Target, a MutS_I domain-containing protein from Desulfonema magnum: MLLTVPPFPVKLVTRYNELKQEAPDCVLLMQVGAFMQVMNDDARAVSEITGLKLQMFGDADDPVVLGGFPKSGMDKYVGRLVRAGRSVAIAPPG

Starting nanobody (VHH), numbered sequentially along the chain: QVQLQESGGGLVQAGGSLRLSCAASGSISDFAPVGWYRQAPGKQREFVAISFFRQTQYAGSVKGRFTISRDNAKNTVYLQMNSLEPEDTAVYYCNVGDYDEDYWGQGTQVTVSA

A model of the two together, with the target as the first chain:
């Protein structure tokens, strides 16, 4: 199998998925530096609600869907998600 | 651990340009978010620009005038600042995120005279 995009770091995806298991019913925002990340189904939900642009990485058959925004935008994004009826979980830096 | 050192600041007249550099002491993952922040005297540090994979995002006050970029071969992040205004006067800080740590440089002074 040929990869058509650069591999996404396994550590970041693994950490996101582990944290998501602790809050499966929430949109999970994981902080990395001064940036908030959201992945996969949560990324799609945030994009649908807020217009956040997404990127895709990894295996073409099973890509990681990724979105993000600066932490300074947290109130805007969280406010929109809560108004849309979604619960939000925030994971601070490790 | 990563140490960050900003350079390229200085005194410039309004309308001028500066290019800031942020050199990292070690390898920065292409997937690590990198950014620039600034702090004017008596004000809180504010977001300027961030690069995350294939996306960039800017504060509204600098959009269209500033450009963030990366040179992965040199482990260096840049901020090209054009059409500078006195309101851009601040200490500019480089930021690199890691899932465990948040790294900041010492800052470089940019002063824009009328």
């Amino acid at each position: 199998m040929l990869l058509t995009v650069p591999p996404f770091p396994v550590k970041l995806v693994t950490r996101y998925n582990e944290l998501k298991q602790e809050a499966p019913d929430c949109v999970l925002l994981m902080q990395v530096g001064a940036f908030m990340q959201v992945m996969n189904d949560d990324a799609r939900a945030v994009s649908e609600i807020t217009g956040l642009k997404l990127q895709m990485f990894g295996d073409a058959d099973d890509p990681v869907v990724l979105g993000g925004f600066p932490k300074s935008g947290m109130d805007k994004y969280v406010g929109r998600l809560v108004r849309a009826g979604r619960s939000v979980a925030i994971a601070p830096p490790g | 651990q990563v140490q960050l050192q900003e350079s390229g600041g200085g005194l410039v007249q309004a309308g001028g340009s500066l290019r800031l550099s942020c050199a990292a002491s070690g390898s920065i993952s292409d997937f690590a978010p990198v950014g620039w922040y600034r702090q004017a005297p008596g004000k809180q540090r504010e977001f300027v620009a961030i690069s995350f994979f294939r996306q960039t995002q800017y504060a509204g006050s600098v959009k269209g005038r500033f450009t963030i970029s990366r040179d992965n071969a040199k482990n260096t992040v840049y901020l090209q600042m054009n059409s500078l205004e006195p309101e851009d006067t601040a200490v500019y800080y480089c930021n690199v995120g890691d899932y465990d740590e948040d790294y900041w440089g010492q800052g470089t002074q940019v002063t824009v005279s009328a």

Every structure and binding outcome here comes from prediction, and none has been measured.

## Mutant 1: position 55

With p.Gln55Ser in CDR2, predicted binding is weaker than for the starting design, which remains the template. The binder's Gln55 hydrogen-bonds to the backbone of target Lys53 and rests against target Gln55. The mutant cannot be placed confidently, perhaps because serine is too short to reach that backbone.

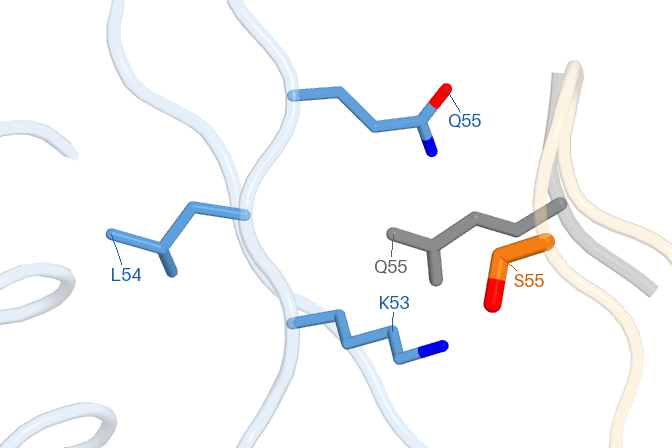
p.Gln55Ser near target Lys53, Leu54 and Gln55, with the old side chain gray, the new one orange and target residues blue. Each close-up shows one of several predicted models, with close polar atoms joined by dashes; the discussion ignores those that don't recur across predictions.

## Mutant 2: position 57

The CDR2 substitution p.Gln57Leu leaves computed binding about level, so the template stays. A hydrogen bond to the backbone of target Gly68 gives way to nonpolar contact with target Phe35, and binder Phe31 loses touch with target Pro6. The gain and losses may roughly cancel.

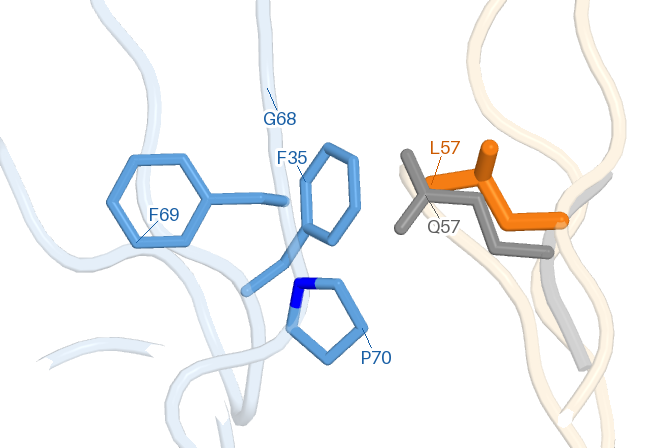
p.Gln57Leu beside target Phe35, Gly68, Phe69 and Pro70.

## Mutant 3: position 97

In CDR3, p.Gly97Phe is expected to hurt badly and is dropped. Glycine only grazes target Val32 and Gly33, and with phenylalanine no reliable complex emerges. There may be no room for a ring, or the loop may need glycine's backbone freedom.

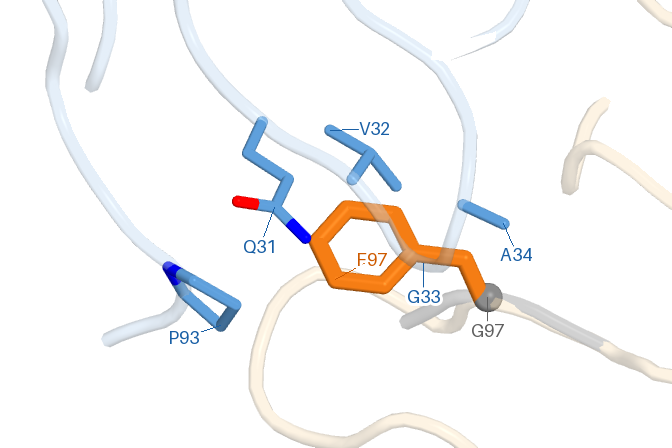
p.Gly97Phe laid onto the template's pose, near target Val32, Gly33 and Ala34.

## Mutant 4: positions 53, 98 and 100

The combination p.Phe53Leu + p.Asp98Tyr + p.Asp100Tyr scores far below the template in predicted binding. In CDR2, Phe53 lies against target Gln55 and Phe57. In CDR3, Asp98 brushes target Val32, and Asp100 brushes target Arg15 and Gly94. The mutant's placement is uncertain. Swapping two acids for bulky rings near a basic target helix could be costly, but no substitution is isolated.

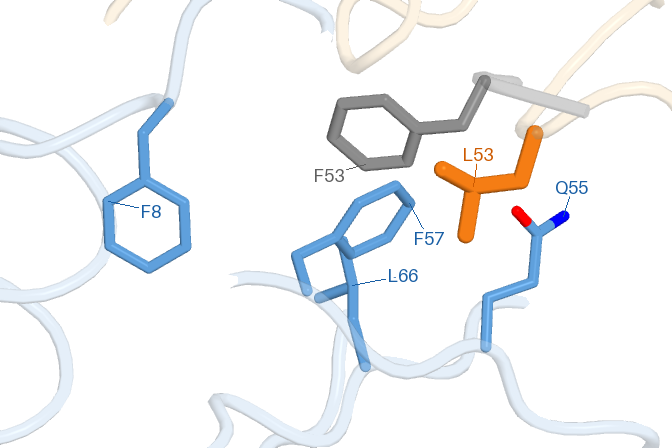
p.Phe53Leu near target Phe8, Gln55, Phe57 and Leu66.

## Mutant 5: positions 52, 53 and 99

Computed binding goes up with p.Phe52Trp + p.Phe53Leu + p.Tyr99Leu, and this becomes the template. CDR2's Trp52 keeps phenylalanine's contacts with target Phe35, Gln37 and Leu66 and its backbone hydrogen bond to target Gln55, while extending over Gly67 and Gly68. Glycines leave a strand's surface exposed, which can suit a broad, flat ring.

Leu53 adds target Leu66 to its contacts. In CDR3, Leu99 stays against target Lys11, Leu12 and Arg15, reaches Met30, and trades a backbone hydrogen bond to Arg15 for one to Gly94. Binder Phe31 loses target Pro6. This mutant alone cannot apportion the credit.

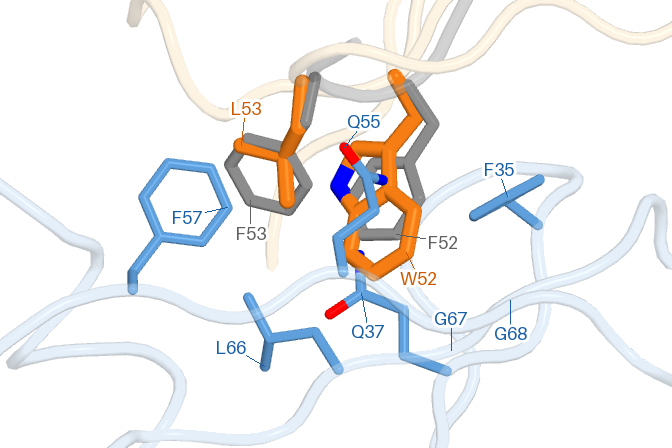
p.Phe52Trp and p.Phe53Leu among target Phe35, Gln37, Phe57 and Leu66 to Gly68.

## Mutant 6: position 52

Predicted binding is much weaker with p.Trp52His, and tryptophan stays. Trp52 spans the target strands from Phe35 to Gly68, whereas the histidine mutant finds no convincing fit. A smaller, more polar ring probably covers this largely nonpolar patch poorly.

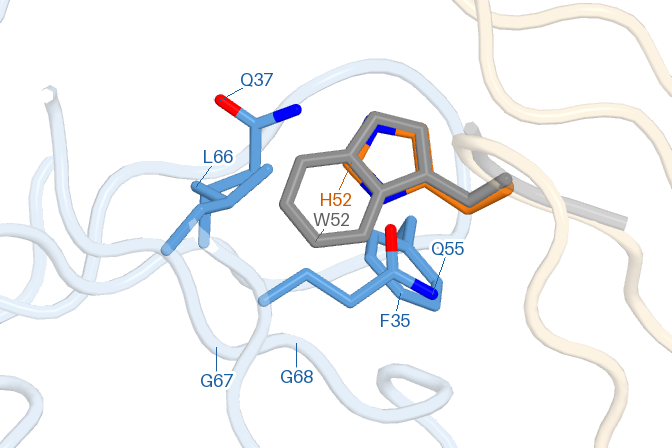
p.Trp52His facing target Phe35, Gln37 and Leu66 to Gly68.

## Mutant 7: position 52

The reversion p.Trp52Phe ranks lower than the template in computed binding. Phenylalanine holds target Phe35, Gln37 and the backbone bond to Gln55, and it picks up Leu12, but it gives up Leu66, Gly67 and Gly68. This isolates a benefit of tryptophan, plausibly its wider reach.

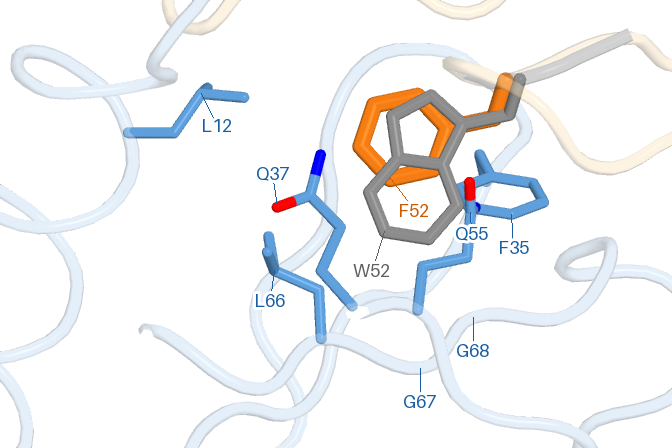
p.Trp52Phe with target Leu12, Phe35, Gln37 and Leu66 to Gly68.

## Mutant 8: position 30

In CDR1, p.Asp30Pro is expected to help, and it is carried forward. Neither residue touches the target consistently here, so direct contacts do not explain the gain. Proline may stiffen the loop in a useful shape.

Elsewhere, binder Ile50 meets target Ala34, binder Arg54 hydrogen-bonds to target Gln55, and binder Gln55 meets target Phe35. Framework Tyr37 and Phe47 let go of target Ala34 and Pro70, respectively.

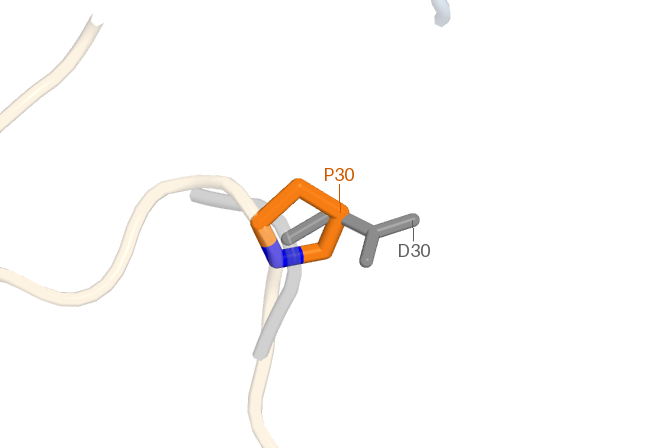
p.Asp30Pro, with no target residue close enough to draw.

## Mutant 9: position 98

Computed binding goes down sharply with p.Asp98Tyr, which is discarded. Aspartate lightly touches target Val32, Gly33 and Pro93, while tyrosine only skims Val32, so the added bulk finds nothing new to cover. The surrounding contact changes that came with Pro30 also reverse. Losing a negative charge near the target's basic helix may contribute.

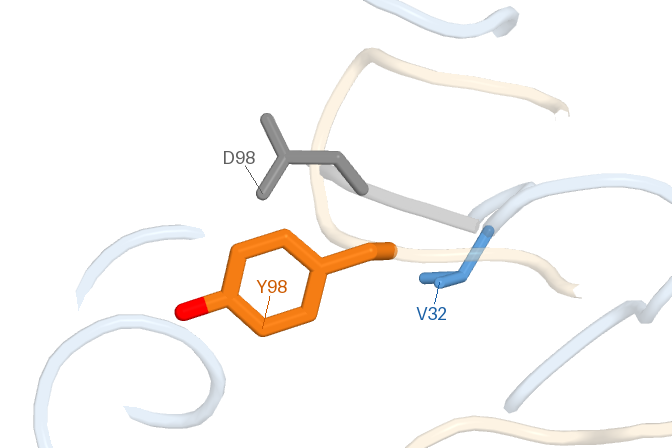
p.Asp98Tyr next to target Val32.

## Mutant 10: positions 57, 97 and 98

For p.Gln57Val + p.Gly97Asp + p.Asp98Thr, predicted binding is far weaker, and the template stands. Binder Gln57 now lies against target Pro70 and hydrogen-bonds to Ser72, a bond valine's side chain cannot make. Gly97 and Asp98 sit lightly by target Val32 and Gly33. With no dependable pose the cause is unresolved, though replacing Gly97 is a suspect after mutant 3.

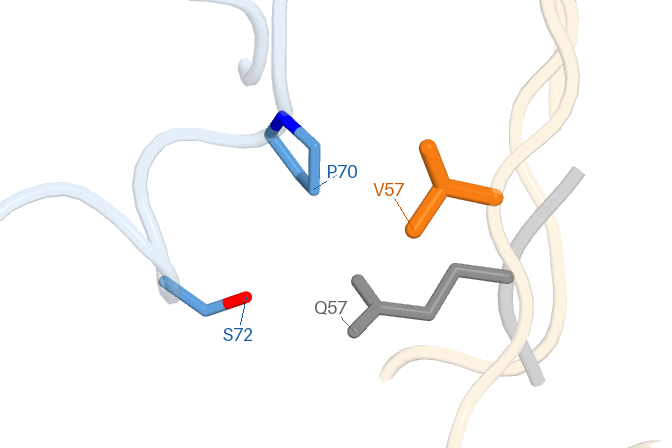
p.Gln57Val near target Pro70 and Ser72.

## Mutant 11: position 99

The single substitution p.Leu99Phe is expected to hurt considerably, so leucine stays. Phenylalanine still meets target Lys11, Leu12 and Arg15, but it loses Met30, and its backbone bonds to Arg15 instead of Gly94. This is the same pattern the original tyrosine shows. Branched leucine seems to settle beside this helix better than a ring does.

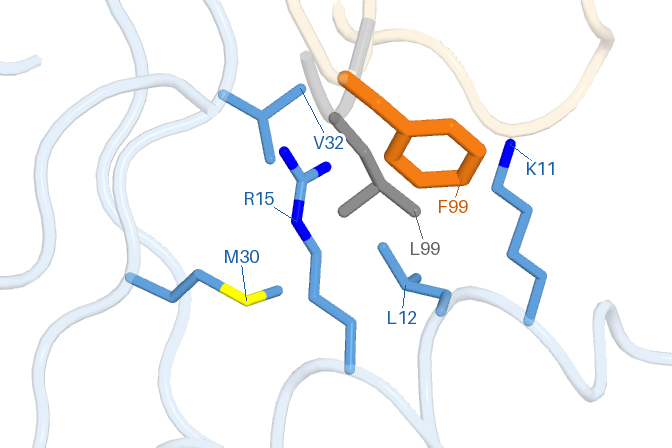
p.Leu99Phe against target Lys11, Leu12, Arg15, Met30 and Val32.

## Mutant 12: positions 53, 97 and 99

Together, p.Leu53Phe + p.Gly97Asp + p.Leu99Tyr rank far lower in predicted binding and are not kept. In the template, Leu53 touches target Phe57, Gly97 grazes target Val32 and Gly33, and Leu99 nestles against the target helix. The mutant has no trustworthy arrangement. It combines two changes of a kind already disfavored alone, a side chain at 97 and a ring at 99.

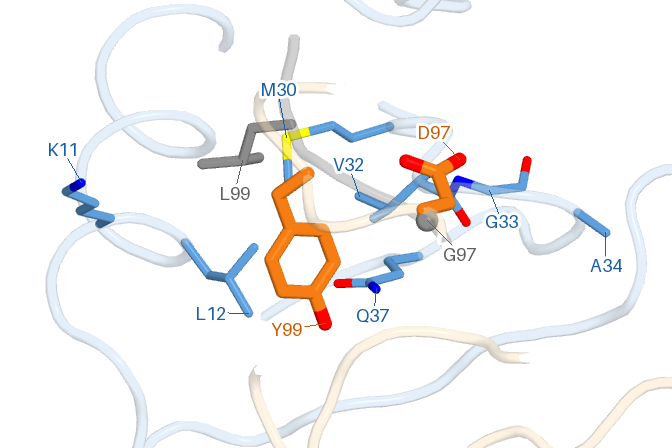
p.Leu99Tyr and p.Gly97Asp laid onto the template's pose, near target Lys11, Leu12, Met30, Val32 and Gly33.

## Mutant 13: positions 31, 53 and 100

Computed binding goes down with p.Phe31Asn + p.Leu53Phe + p.Asp100Gly, leaving the template as it is. CDR1's Phe31 covers target Pro7, Phe8, Pro9 and Phe57, whereas asparagine only brushes Phe8. The binder shifts, and Phe53 takes up some of that surface, touching target Phe8, Pro9, Phe57 and Leu66.

Gly100 loses aspartate's salt bridge to target Arg15 and its backbone bond to Gly94. The losses at 31 and 100 could each outweigh the wider contact at 53.

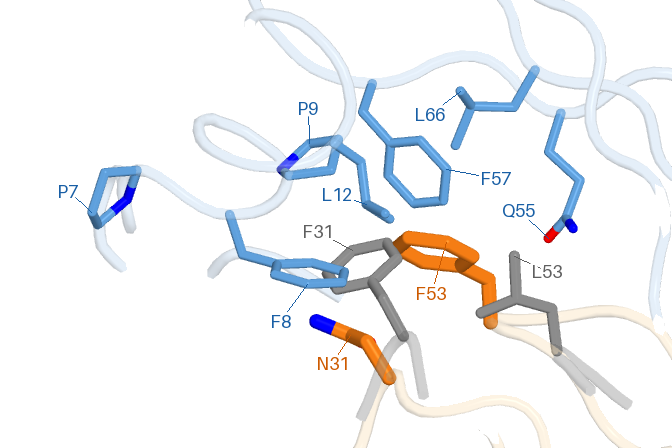
p.Phe31Asn and p.Leu53Phe around target Pro7, Phe8, Pro9, Phe57 and Leu66.

## Mutant 14: positions 31, 97 and 100

The set p.Phe31Tyr + p.Gly97Val + p.Asp100Glu scores far below the template for modelled binding, and its position on the target is unclear. Tyrosine adds a hydroxyl where Phe31 meets the target's nonpolar Pro7 to Pro9 stretch, and glutamate lengthens the acid that pairs with target Arg15. Both are conservative, so suspicion falls again on replacing Gly97, without proof.

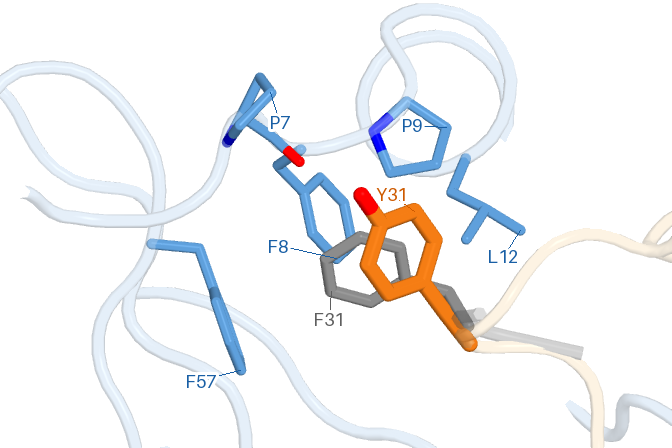
p.Phe31Tyr laid onto the template's pose, by target Pro7, Phe8, Pro9, Leu12 and Phe57.

## Mutant 15: position 53

With p.Leu53Gln, predicted binding is far weaker and leucine is retained. Leu53 rests on target Phe57, and the glutamine mutant does not settle into a credible complex. A polar amide is probably a poor partner for that ring.

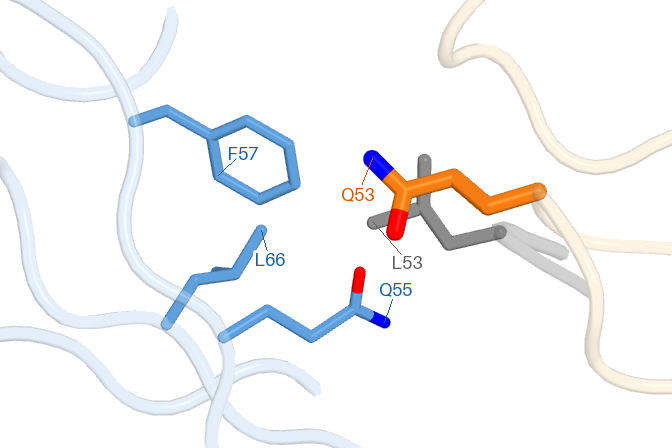
p.Leu53Gln laid onto the template's pose, near target Gln55, Phe57 and Leu66.

## Mutant 16: position 53

Computed binding drops steeply with p.Leu53Ile, so the template is unchanged. Isoleucine still touches target Phe57, and binder Phe31 even regains target Pro6, so the contacts do not account for the loss. Branching close to the backbone might strain CDR2. Being hydrophobic is evidently not enough here.

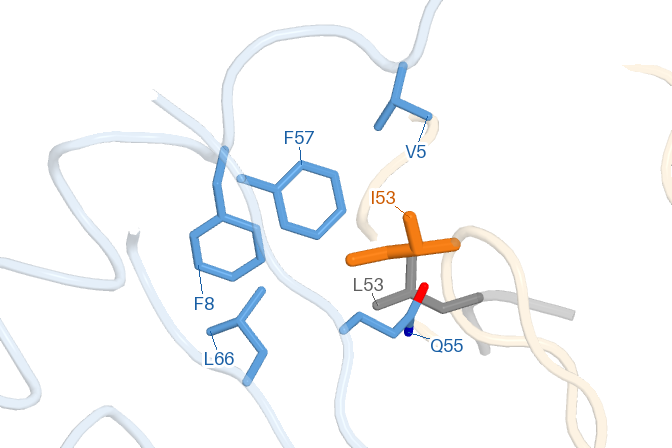
p.Leu53Ile among target Val5, Phe8, Gln55, Phe57 and Leu66.

## Mutant 17: positions 31, 32 and 56

Predicted binding is stronger with p.Phe31Val + p.Ala32Ser + p.Thr56Asn, which becomes the template. The binder shifts, and Val31 keeps target Pro7 and Pro9 while exchanging Phe8 and Phe57 for Lys11 and Leu12. Binder Ser29 gains a hydrogen bond to target Lys11, and framework Tyr37 returns to target Ala34, while the contacts gained with Pro30 disappear.

Positions 32 in CDR1 and 56 in CDR2 make no lasting target contact before or after. A compact nonpolar residue at 31 may let CDR1 approach the helix, but indirect effects from the other two cannot be excluded.

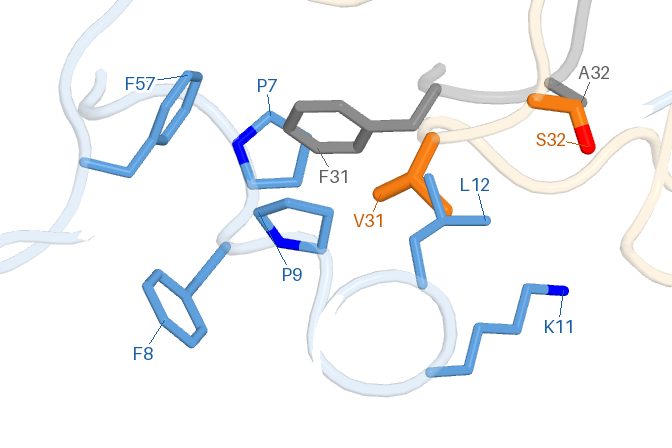
p.Phe31Val and p.Ala32Ser near target Pro7, Pro9, Lys11 and Leu12.

## Mutant 18: position 33

In CDR1, p.Pro33Asn ranks higher in computed binding and joins the template. Proline leans on target Val32 and Phe35. Asparagine keeps the Phe35 contact and hydrogen-bonds to the backbone of Val32, probably satisfying a polar group that proline can only cover.

Binder Leu99 also regains target Leu12. The costs are the bond from binder Ser29 to target Lys11 and the packing of binder Tyr37 and Trp104 against target Ala34.

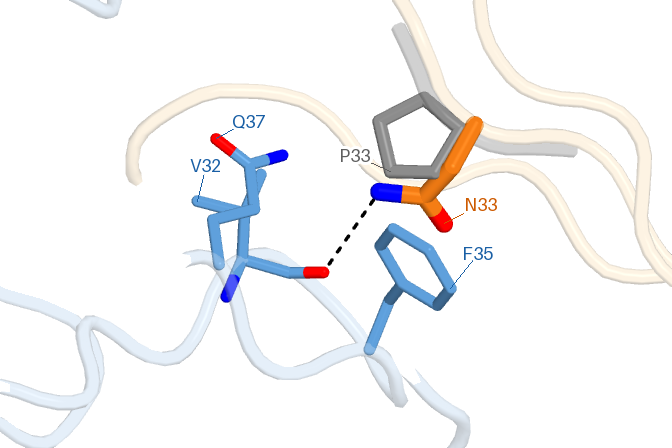
p.Pro33Asn beside target Val32, Phe35 and Gln37.

## Mutant 19: positions 99, 100 and 102

The CDR3 combination p.Leu99Tyr + p.Asp100Asn + p.Asp102Gly is expected to hurt and is not adopted. Tyr99 loses target Leu12, though its backbone bonds to Arg15. Neutral Asn100 gives up the salt bridge to target Arg15 and the hydrogen bond to Gly94, and Gly102 only skims target Gly33.

Binder Asp98 also loses a salt bridge to target Lys11. New framework contacts at target Ala34 apparently do not compensate for the lost charge pairing and packing, though the substitutions cannot be separated.

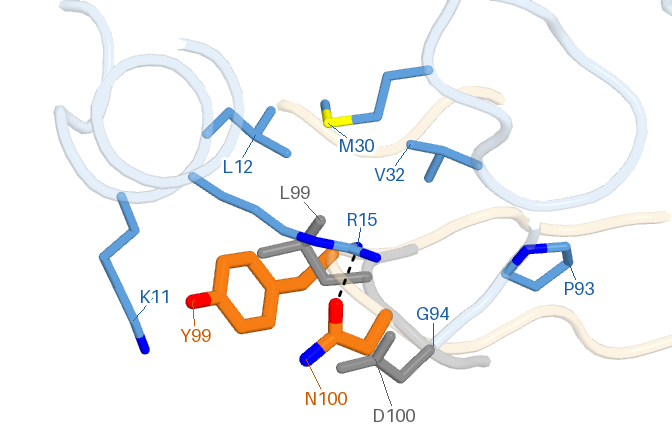
p.Leu99Tyr and p.Asp100Asn near target Lys11, Leu12, Arg15 and Gly94.

## What the predictions favor

The best design overall is mutant 18: QVQLQESGGGLVQAGGSLRLSCAASGSISPVSNVGWYRQAPGKQREFVAISWLRQNQYAGSVKGRFTISRDNAKNTVYLQMNSLEPEDTAVYYCNVGDLDEDYWGQGTQVTVSA

It carries p.Asp30Pro + p.Phe31Val + p.Ala32Ser + p.Pro33Asn + p.Phe52Trp + p.Phe53Leu + p.Thr56Asn + p.Tyr99Leu. Its predicted binding is far stronger than the starting design's, and its interface is modelled confidently.

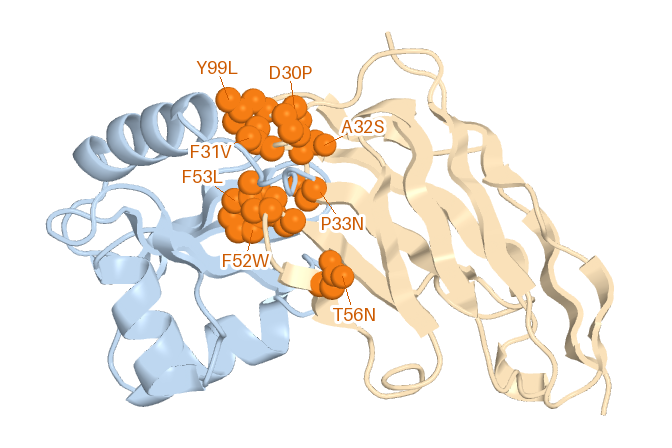
The final complex, with the target pale blue, the binder pale orange and side chains that differ from the start as orange spheres.

On the target's strands, the predictions favor a large aromatic at binder position 52, with tryptophan covering target Phe35, Gln37, Leu66 and Gly67. Next to it, Leu53 suits target Pro6, Pro9 and Phe57. Amide side chains at binder positions 33 and 55 reach the backbone of target Val32 and Lys53, respectively, while position 57 tolerates glutamine or leucine.

At the target's Lys11 to Arg15 helix, they favor aliphatic packing flanked by acids: binder Leu99 against the helix, Asp98 paired with target Lys11, and Asp100 with target Arg15. In CDR1, proline is favored at 30 and ends up against target Pro7. Val31 fits by target Pro9 and Leu12, although it is never tested alone.

The changes to avoid are smaller rings at binder position 52, glutamine or isoleucine at 53, serine at 55, and aromatics at 98 or 99. Every mutant that replaces Gly97 is predicted to bind far more weakly. Removing the charge at 100 also looks unfavorable, though that evidence comes only from combined substitutions.